An antibody Fv against an ArsR family regulator

Our target was an ArsR family transcriptional regulator from Chryseolinea, or possibly a single domain of it. The structures and outcomes you will meet here are all computed predictions, and none came from a laboratory assay.

The target sequence: MNFENLITNDRRRKIFDAVMSQPGPFTIKQILSSAPDEGFNYYMVRELLQALTYRGFLTEESIRTNKAKGGRPTTLYILSKASR

The starting antibody Fv: VH: DVQLQESGPSLVKPSQTLSLTCSVTGDSITNYGWSWIRKFPGNRLEYMGYVTDTGNTYYNPSLKSRISITRDTSKNQYYLDLNSVTTEDTATYYCANDSYQYWGQGTLVTVSA VL: DIVLTQSPATLSVTPGNSVSLSCRASQSVDDKLHWYQQKSHESPRLLIKFADIKLSGIPSRFSGSGSGTDFTLSINSVETEDFGMYFCQQDNIRSRTFGGGTKLEIK

Predicted starting complex, target first:
Amino acid sequence: MNFENLITNDRRRKIFDAVMSQPGPFTIKQILSSAPDEGFNYYMVRELLQALTYRGFLTEESIRTNKAKGGRPTTLYILSKASR
Amino acid sequence: DVQLQESGPSLVKPSQTLSLTCSVTGDSITNYGWSWIRKFPGNRLEYMGYVTDTGNTYYNPSLKSRISITRDTSKNQYYLDLNSVTTEDTATYYCANDSYQYWGQGTLVTVSA
Amino acid sequence: DIVLTQSPATLSVTPGNSVSLSCRASQSVDDKLHWYQQKSHESPRLLIKFADIKLSGIPSRFSGSGSGTDFTLSINSVETEDFGMYFCQQDNIRSRTFGGGTKLEIK
Repeated sequence: MNFENLITNDRRRKIFDAVMSQPGPFTIKQILSSAPDEGFNYYMVRELLQALTYRGFLTEESIRTNKAKGGRPTTLYILSKASR
Repeated sequence: DVQLQESGPSLVKPSQTLSLTCSVTGDSITNYGWSWIRKFPGNRLEYMGYVTDTGNTYYNPSLKSRISITRDTSKNQYYLDLNSVTTEDTATYYCANDSYQYWGQGTLVTVSA
Repeated sequence: DIVLTQSPATLSVTPGNSVSLSCRASQSVDDKLHWYQQKSHESPRLLIKFADIKLSGIPSRFSGSGSGTDFTLSINSVETEDFGMYFCQQDNIRSRTFGGGTKLEIK
């Protein structure tokens, strides 16, 4: 499945490259932190990760790292072996 | 080296439409989403709305009936139209990208009869 | 809308002393809370995004912490160039709002 239609500009391509460079499981915040000056937009990163997950390039796992009551679980993204 | 510059009138009469332009240099506007923010007298900041890198718009609900944000990718510009202004719309208007790392210098717009 | 309440409204400090600026959200924003500095006659400058991610070029004396509803910007050993307005901003998918600001001024 081709997702080149989601990489419509240079910033989306940089987000994709950052995702593919991850050495292991990662969160959206880890992508944002990896290039703090690139100006990655949270929702653009989330959109790309959701599209990659839908197409089988990533899998998702919910983890609870927030100790505050009522906080949402954190999504951990994992590159599929086939996408490596 | 992305640079933003607001331009437009500094004085607008009540009931008119406030129209501002943000001119972007150093990169294509299709690489980012773009926002309008304003600062009222007394240092209160208000987020007005944005246009995404794919052209979709989202507006502050308090402005939804009066605001329009558009872009022209051939001119590398995006625009604010705020209809039916009152003196309460007097503010310094800023354009910024969707990560708020790049801001224009701001332009003061006074609404006065 | 999510209301951000910044306190104190004004903070007077002698250079060299440390300060903490508070931002409290009316409901959880997780870690989608950003801090800006705005000096007189300048545009806002993003200091910290997502509660604790500092941009390059921001001095080490600045740090952010918090999650959920309670957030803090800390400035260790305030310098004269640090005086000005500080704003928090939340970036929820349905709304984006700013706090009322804290004015940091010389004592």

The site was mostly helical, with some adjoining loops. On one side, target N9, D10, R11 and R12 faced the heavy chain. Through the middle ran target P36 to M44, a stretch that included the aromatic pair Y42 and Y43. Target K29, L32, S33 and R72 faced the light chain, and R46 lay nearby.

Numbering runs sequentially along each chain, without an antibody numbering scheme. Antibody residues are labelled heavy-chain or light-chain, and the others belong to the target. Each step made one or more substitutions in the baseline, the best design up to that point, and was compared with it.

Step 1. We began with heavy-chain N31S and Y32W together with light-chain K49L, and computed binding went down sharply. In the baseline, heavy-chain N31 hydrogen-bonded to the backbone of D10, and heavy-chain Y32 lay against R11. Light-chain K49, a framework residue, rested on P36 and hydrogen-bonded to its backbone. Serine has less reach than asparagine, and leucine has no side-chain donor. But the variant could not be placed reliably on the target, so there were no new contacts to read, and we kept the starting design.

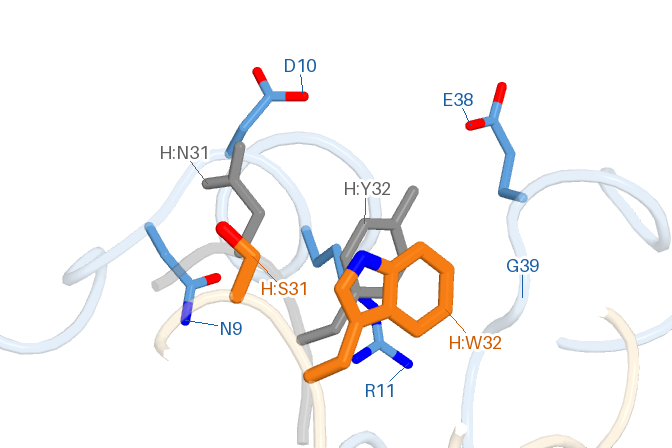
Heavy-chain Y32W and N31S near target N9, D10, R11, E38 and G39, with old side chains in gray, new ones in orange and target residues in blue. These views use one predicted model apiece and draw its polar contacts as dashes; the text goes by what most predictions agree on, which may be fewer bonds.

Step 2. With heavy-chain Y32F and light-chain D52E and I93Y, computed binding went down. Heavy-chain F32 still lay against R11, and light-chain E52 kept the salt bridge to K29. Light-chain Y93 preserved its backbone hydrogen bond to Y43 but lost the packing that isoleucine had provided, while light-chain I53 came away from L32. Looser packing may have been the cost, though we could not assign it to one substitution. None was kept.

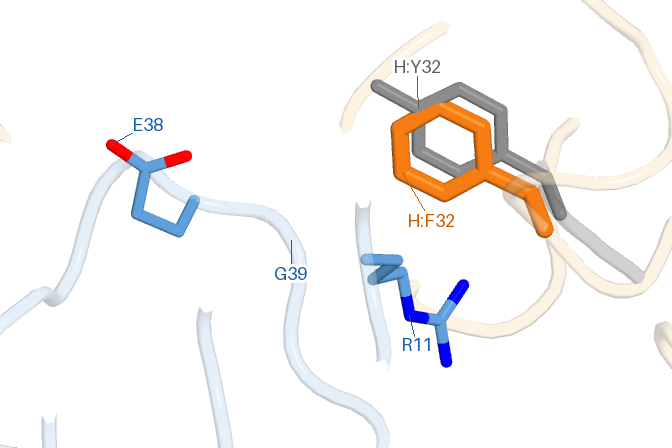
Heavy-chain Y32F beside target R11, E38 and G39.

Step 3. Light-chain D52E was then made alone, and computed binding fell. The salt bridge from this CDR-L2 position to K29 survived, but the backbone of light-chain F50 lost its hydrogen bond to that same lysine. Glutamate has the charge of aspartate with one extra methylene, so length presumably mattered here. This substitution could also account for some or all of the previous decline. The aspartate stayed.

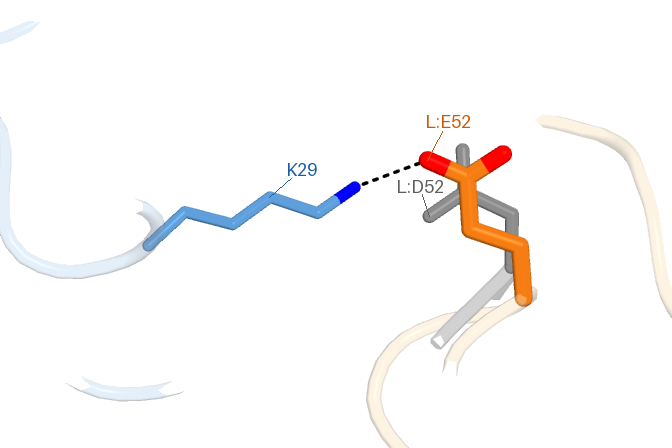
Light-chain D52E with target K29.

Step 4. Next came heavy-chain S99D with light-chain L55F and S56T. Computed binding dropped steeply. Beforehand, heavy-chain S99 in CDR-H3 sat against G39, light-chain L55 only grazed P36 and D37, and light-chain S56 hydrogen-bonded to D37 through both backbone and side chain. An added acid near D37 and E38 might be repelled, and the larger side chains might crowd the surface. With no trustworthy model of the complex, those remained guesses, and the baseline stood.

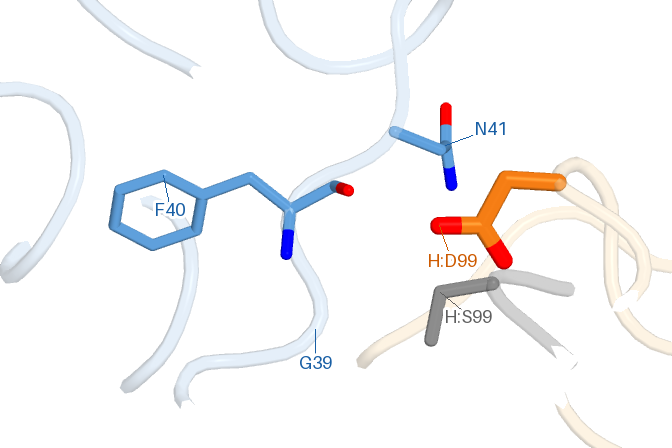
Heavy-chain S99D near target G39, F40 and N41.

Step 5. Three light-chain substitutions, K49R, K54R and S56N, left computed binding about level. Light-chain R49 gave up P36, lying against G39 and hydrogen-bonding to the backbone of F40 instead. Light-chain R54 was as peripheral as the lysine had been. Light-chain N56 kept both hydrogen bonds to D37 and added some packing, and heavy-chain N31 settled against R11. This edge appeared to accept other polar donors, but with no net gain we did not carry them forward.

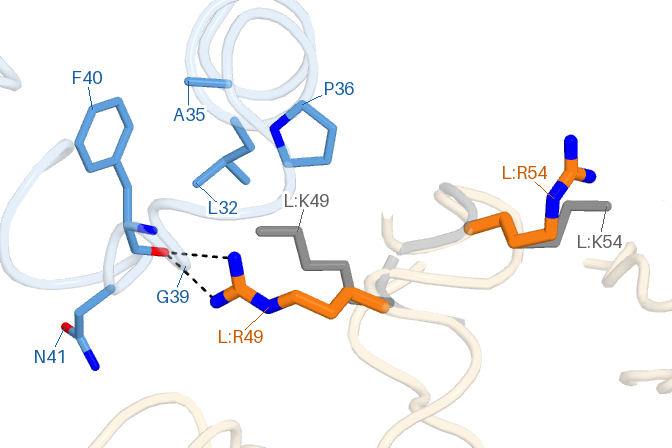
Light-chain K49R and K54R with target L32, A35, P36, G39, F40 and N41.

Step 6. Heavy-chain Y32W was made by itself, and computed binding went up. Tyrosine at this CDR-H1 position had packed against R11 alone, whereas tryptophan covered both R11 and G39. A broad indole suits the long side chain of an arginine, and glycine lets a ring come close to the backbone, so the extra coverage is a plausible reason. This became the baseline. It also suggested that the trouble in step 1 came from the other two substitutions, or from the combination.

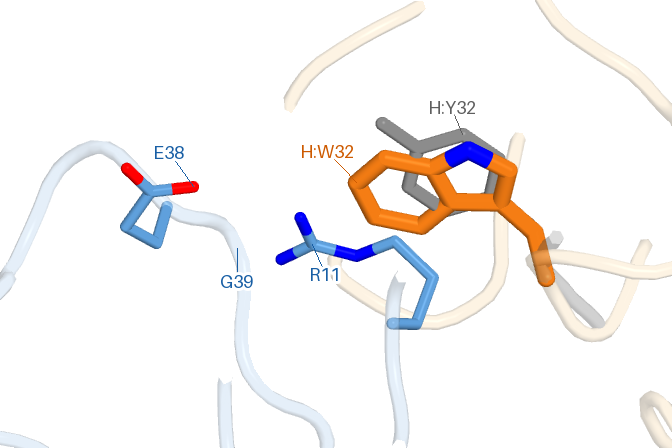
Heavy-chain Y32W beside target R11, E38 and G39.

Step 7. When heavy-chain D53Q and S99Y were combined with light-chain F50I, computed binding went a long way down. Heavy-chain D53 in CDR-H2 had been doing three jobs: a hydrogen bond to N9, a salt bridge to R12 and packing against M44. Glutamine cannot supply that charge. Tyrosine added bulk where heavy-chain S99 met G39, and isoleucine removed the light-chain ring that lay against L32 and Y42. Any of these could have hurt, but no dependable bound structure emerged to tell us which. All three were dropped.

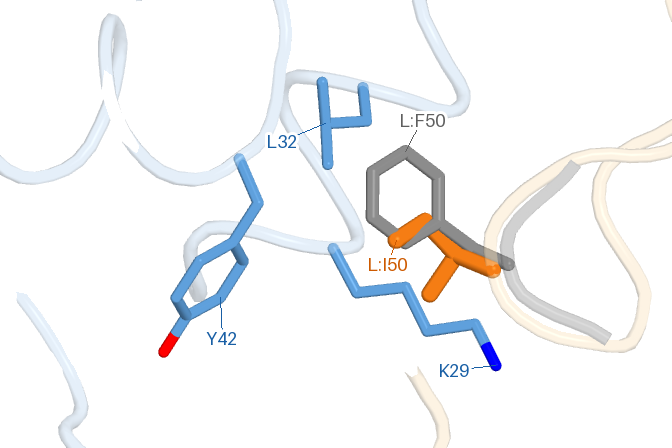
Light-chain F50I with target K29, L32 and Y42.

Step 8. The single substitution heavy-chain D98S sent computed binding sharply down. In the baseline, this CDR-H3 aspartate packed against N41 and hydrogen-bonded to it through its own backbone. In the starting design it had also formed a salt bridge with R11. You might expect a backbone bond to survive a change of side chain, yet the complex could no longer be modelled with confidence. The aspartate's shape or charge probably helped seat the loop, and it was retained.

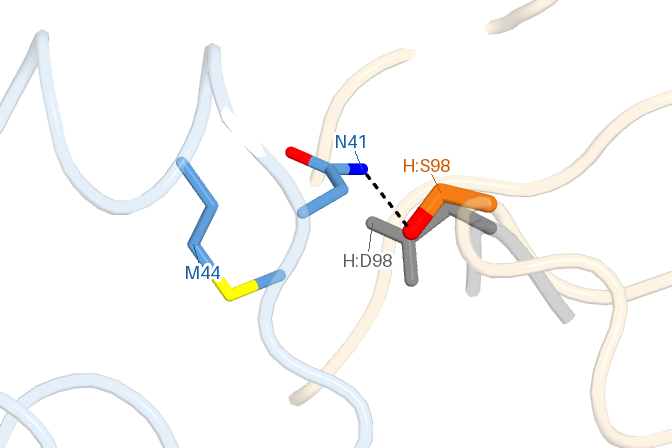
Heavy-chain D98S near target N41 and M44.

Step 9. For light-chain L55E and R96G, computed binding declined. Both original residues were at the margin, the leucine brushing P36 and D37 and the arginine brushing Y43. The glutamate only grazed P36, and the glycine made no lasting contact. The larger changes lay elsewhere. Heavy-chain S99 gained a hydrogen bond to the backbone of G39, but heavy-chain W32 lost G39, light-chain I53 lost L32, and light-chain S56 lost its backbone bond to D37. Light-chain R94 also came near the like-charged R46. Marginal residues may thus have been supporting their neighbours, and we kept the baseline.

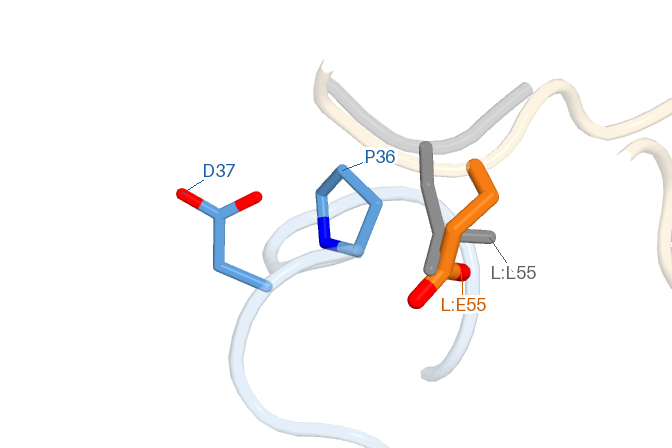
Light-chain L55E near target P36 and D37.

Step 10. Light-chain D30E and N92D came together, and computed binding rose. Light-chain D30 in CDR-L1 had paired with R72 in the starting model but scarcely reached it in the current baseline. The longer glutamate made a salt bridge. Light-chain D92, like the asparagine before it, only brushed Y43, while light-chain I93 regained packing against that ring. More reach and more negative charge near an arginine offered a likely explanation, although neither substitution was tested alone. Both entered the baseline.

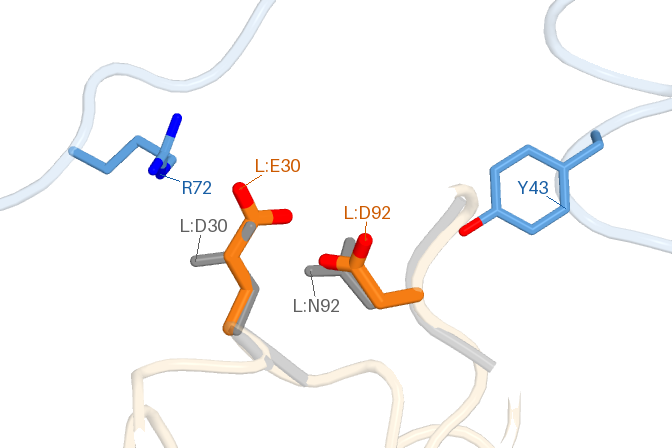
Light-chain D30E and N92D with target Y43 and R72.

Step 11. The light chain then received D31E, D91E and I93E. Up went computed binding. Light-chain E31 kept the salt bridge to K29 and now packed along the lysine too. In CDR-L3, light-chain E91 added packing against Y43, while light-chain E93 traded its packing there for a salt bridge to R46. Both kept their backbone hydrogen bonds to Y43. Glutamate seemed to suit this basic surface, with methylenes to lie against neighbours and a carboxylate to reach a charge. The three were carried forward together, sharing the credit.

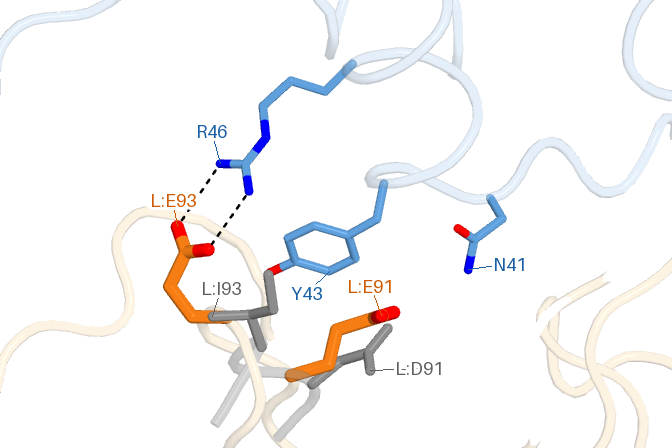
Light-chain I93E and D91E with target N41, Y43 and R46.

Step 12. Heavy-chain N31D with light-chain E31V and L55H brought computed binding down. Heavy-chain N31 had packed against R11 and donated a hydrogen bond to the backbone of D10, which a charged aspartate cannot do. Its replacement made only a backbone bond to R11. Light-chain V31 lost the salt bridge and hardly met K29, and light-chain H55 had no stable contact. Heavy-chain Q101 also lost its bonds to the backbone of D37 and G39, and light-chain S56 lost its backbone bond to D37. The cost was probably spread over these losses, and the baseline was unchanged.

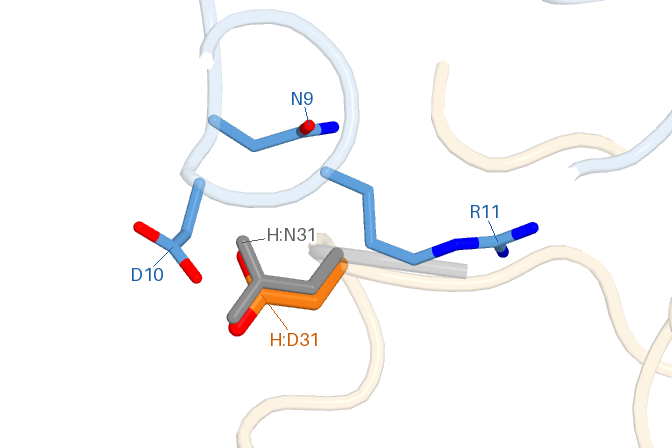
Heavy-chain N31D near target N9, D10 and R11.

Step 13. We then had heavy-chain W32Y paired with light-chain E91S, and the fall in computed binding was large. The restored tyrosine touched R11 but no longer G39. The serine kept the backbone hydrogen bond to Y43 but lost the packing. Step 6 suggested that giving up tryptophan explained part of this, and the shorter, uncharged light-chain residue may have added to it. Neither substitution was kept.

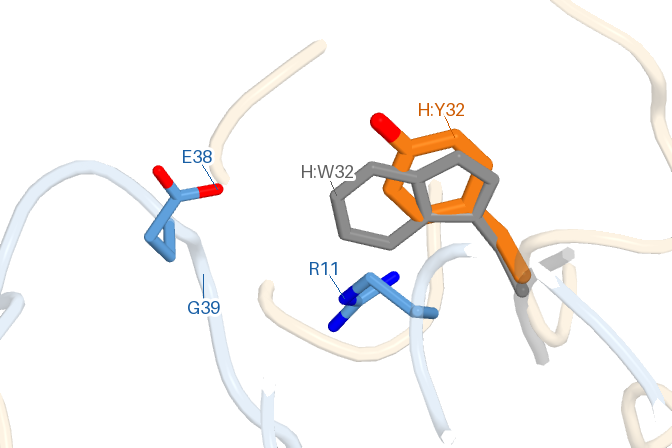
Heavy-chain W32Y beside target R11, E38 and G39.

Step 14. Under heavy-chain D53M and light-chain E31L, computed binding went down steeply. Heavy-chain M53 packed against N9 and M44, without the hydrogen bond to N9 or the salt bridge to R12. Light-chain L31 packed against K29 without pairing with its charge. Nearby, heavy-chain T30 lost its bond to N9, and heavy-chain N31 exchanged its D10 bond and R11 packing for a backbone bond to R11. Heavy-chain D98 gained a salt bridge to R11, and light-chain E93 gained packing on Y43. Nonpolar contact apparently made a poor replacement for the two original charge pairs, and both acids stayed.

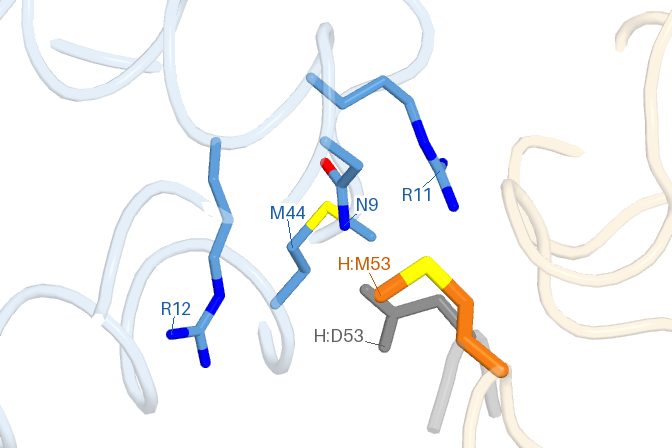
Heavy-chain D53M with target N9, R11, R12 and M44.

Step 15. Light-chain F50H and D52Y were tried as a pair, and computed binding dropped a long way. Light-chain H50 still lay against L32 and Y42 but lost the backbone bond to K29. Light-chain Y52 replaced a salt bridge to K29 with packing alone, and light-chain E31 stopped packing there. Across the interface, heavy-chain D53 lost R12 and came close to the like-charged E47. Disturbing the contacts around K29 may have shifted the whole Fv, though the two substitutions could not be separated. The baseline held.

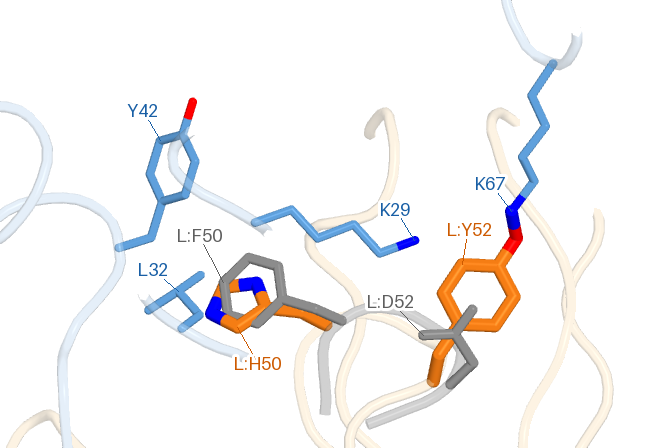
Light-chain F50H and D52Y with target K29, L32, Y42 and K67.

The best design overall was the one from step 11, carrying heavy-chain Y32W and light-chain D30E, D31E, D91E, N92D and I93E. Its computed binding was far above that of the start, and its interface was predicted with confidence. In that model, light-chain E30 and D92 both formed salt bridges with R72.

The final sequence: VH: DVQLQESGPSLVKPSQTLSLTCSVTGDSITNWGWSWIRKFPGNRLEYMGYVTDTGNTYYNPSLKSRISITRDTSKNQYYLDLNSVTTEDTATYYCANDSYQYWGQGTLVTVSA VL: DIVLTQSPATLSVTPGNSVSLSCRASQSVEEKLHWYQQKSHESPRLLIKFADIKLSGIPSRFSGSGSGTDFTLSINSVETEDFGMYFCQQEDERSRTFGGGTKLEIK

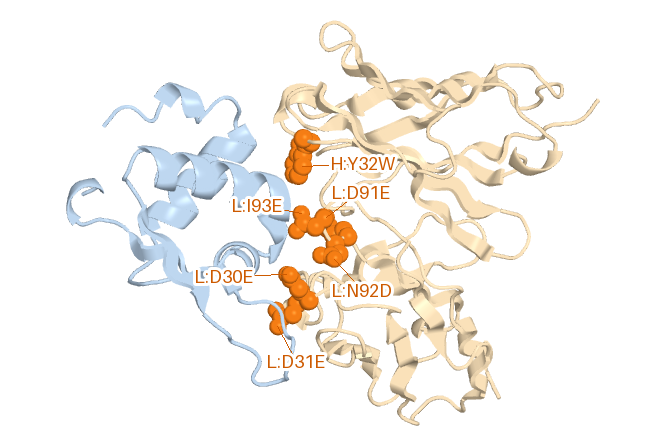
The whole final complex, with the target in pale blue, the binder in pale orange and side chains that differ from the start as orange spheres.

So what did this target want? The predictions favored acids facing its basic residues: heavy-chain D53 at R12, light-chain E31 and D52 at K29, light-chain E30 and D92 at R72, and light-chain E93 at R46. Length had to suit each position. Glutamate featured in the gains at light-chain 30, 31, 91 and 93, always alongside other substitutions, while aspartate was preferred at light-chain 52.

Between those charges, the models favored heavy-chain W32 across R11 and G39, heavy-chain D98 against N41, light-chain F50 against L32 and Y42, and light-chain E91 against Y43. Polar donors at heavy-chain 31 and 101 and light-chain 49 and 56 met the target at D10 and along P36 to G39.

The clearest things to avoid, by these predictions, were serine at heavy-chain 98 and glutamate at light-chain 52. Combined substitutions also argued, less directly, against replacing salt-bridging acids with uncharged residues, enlarging heavy-chain S99, or treating the marginal light-chain L55 as free to change.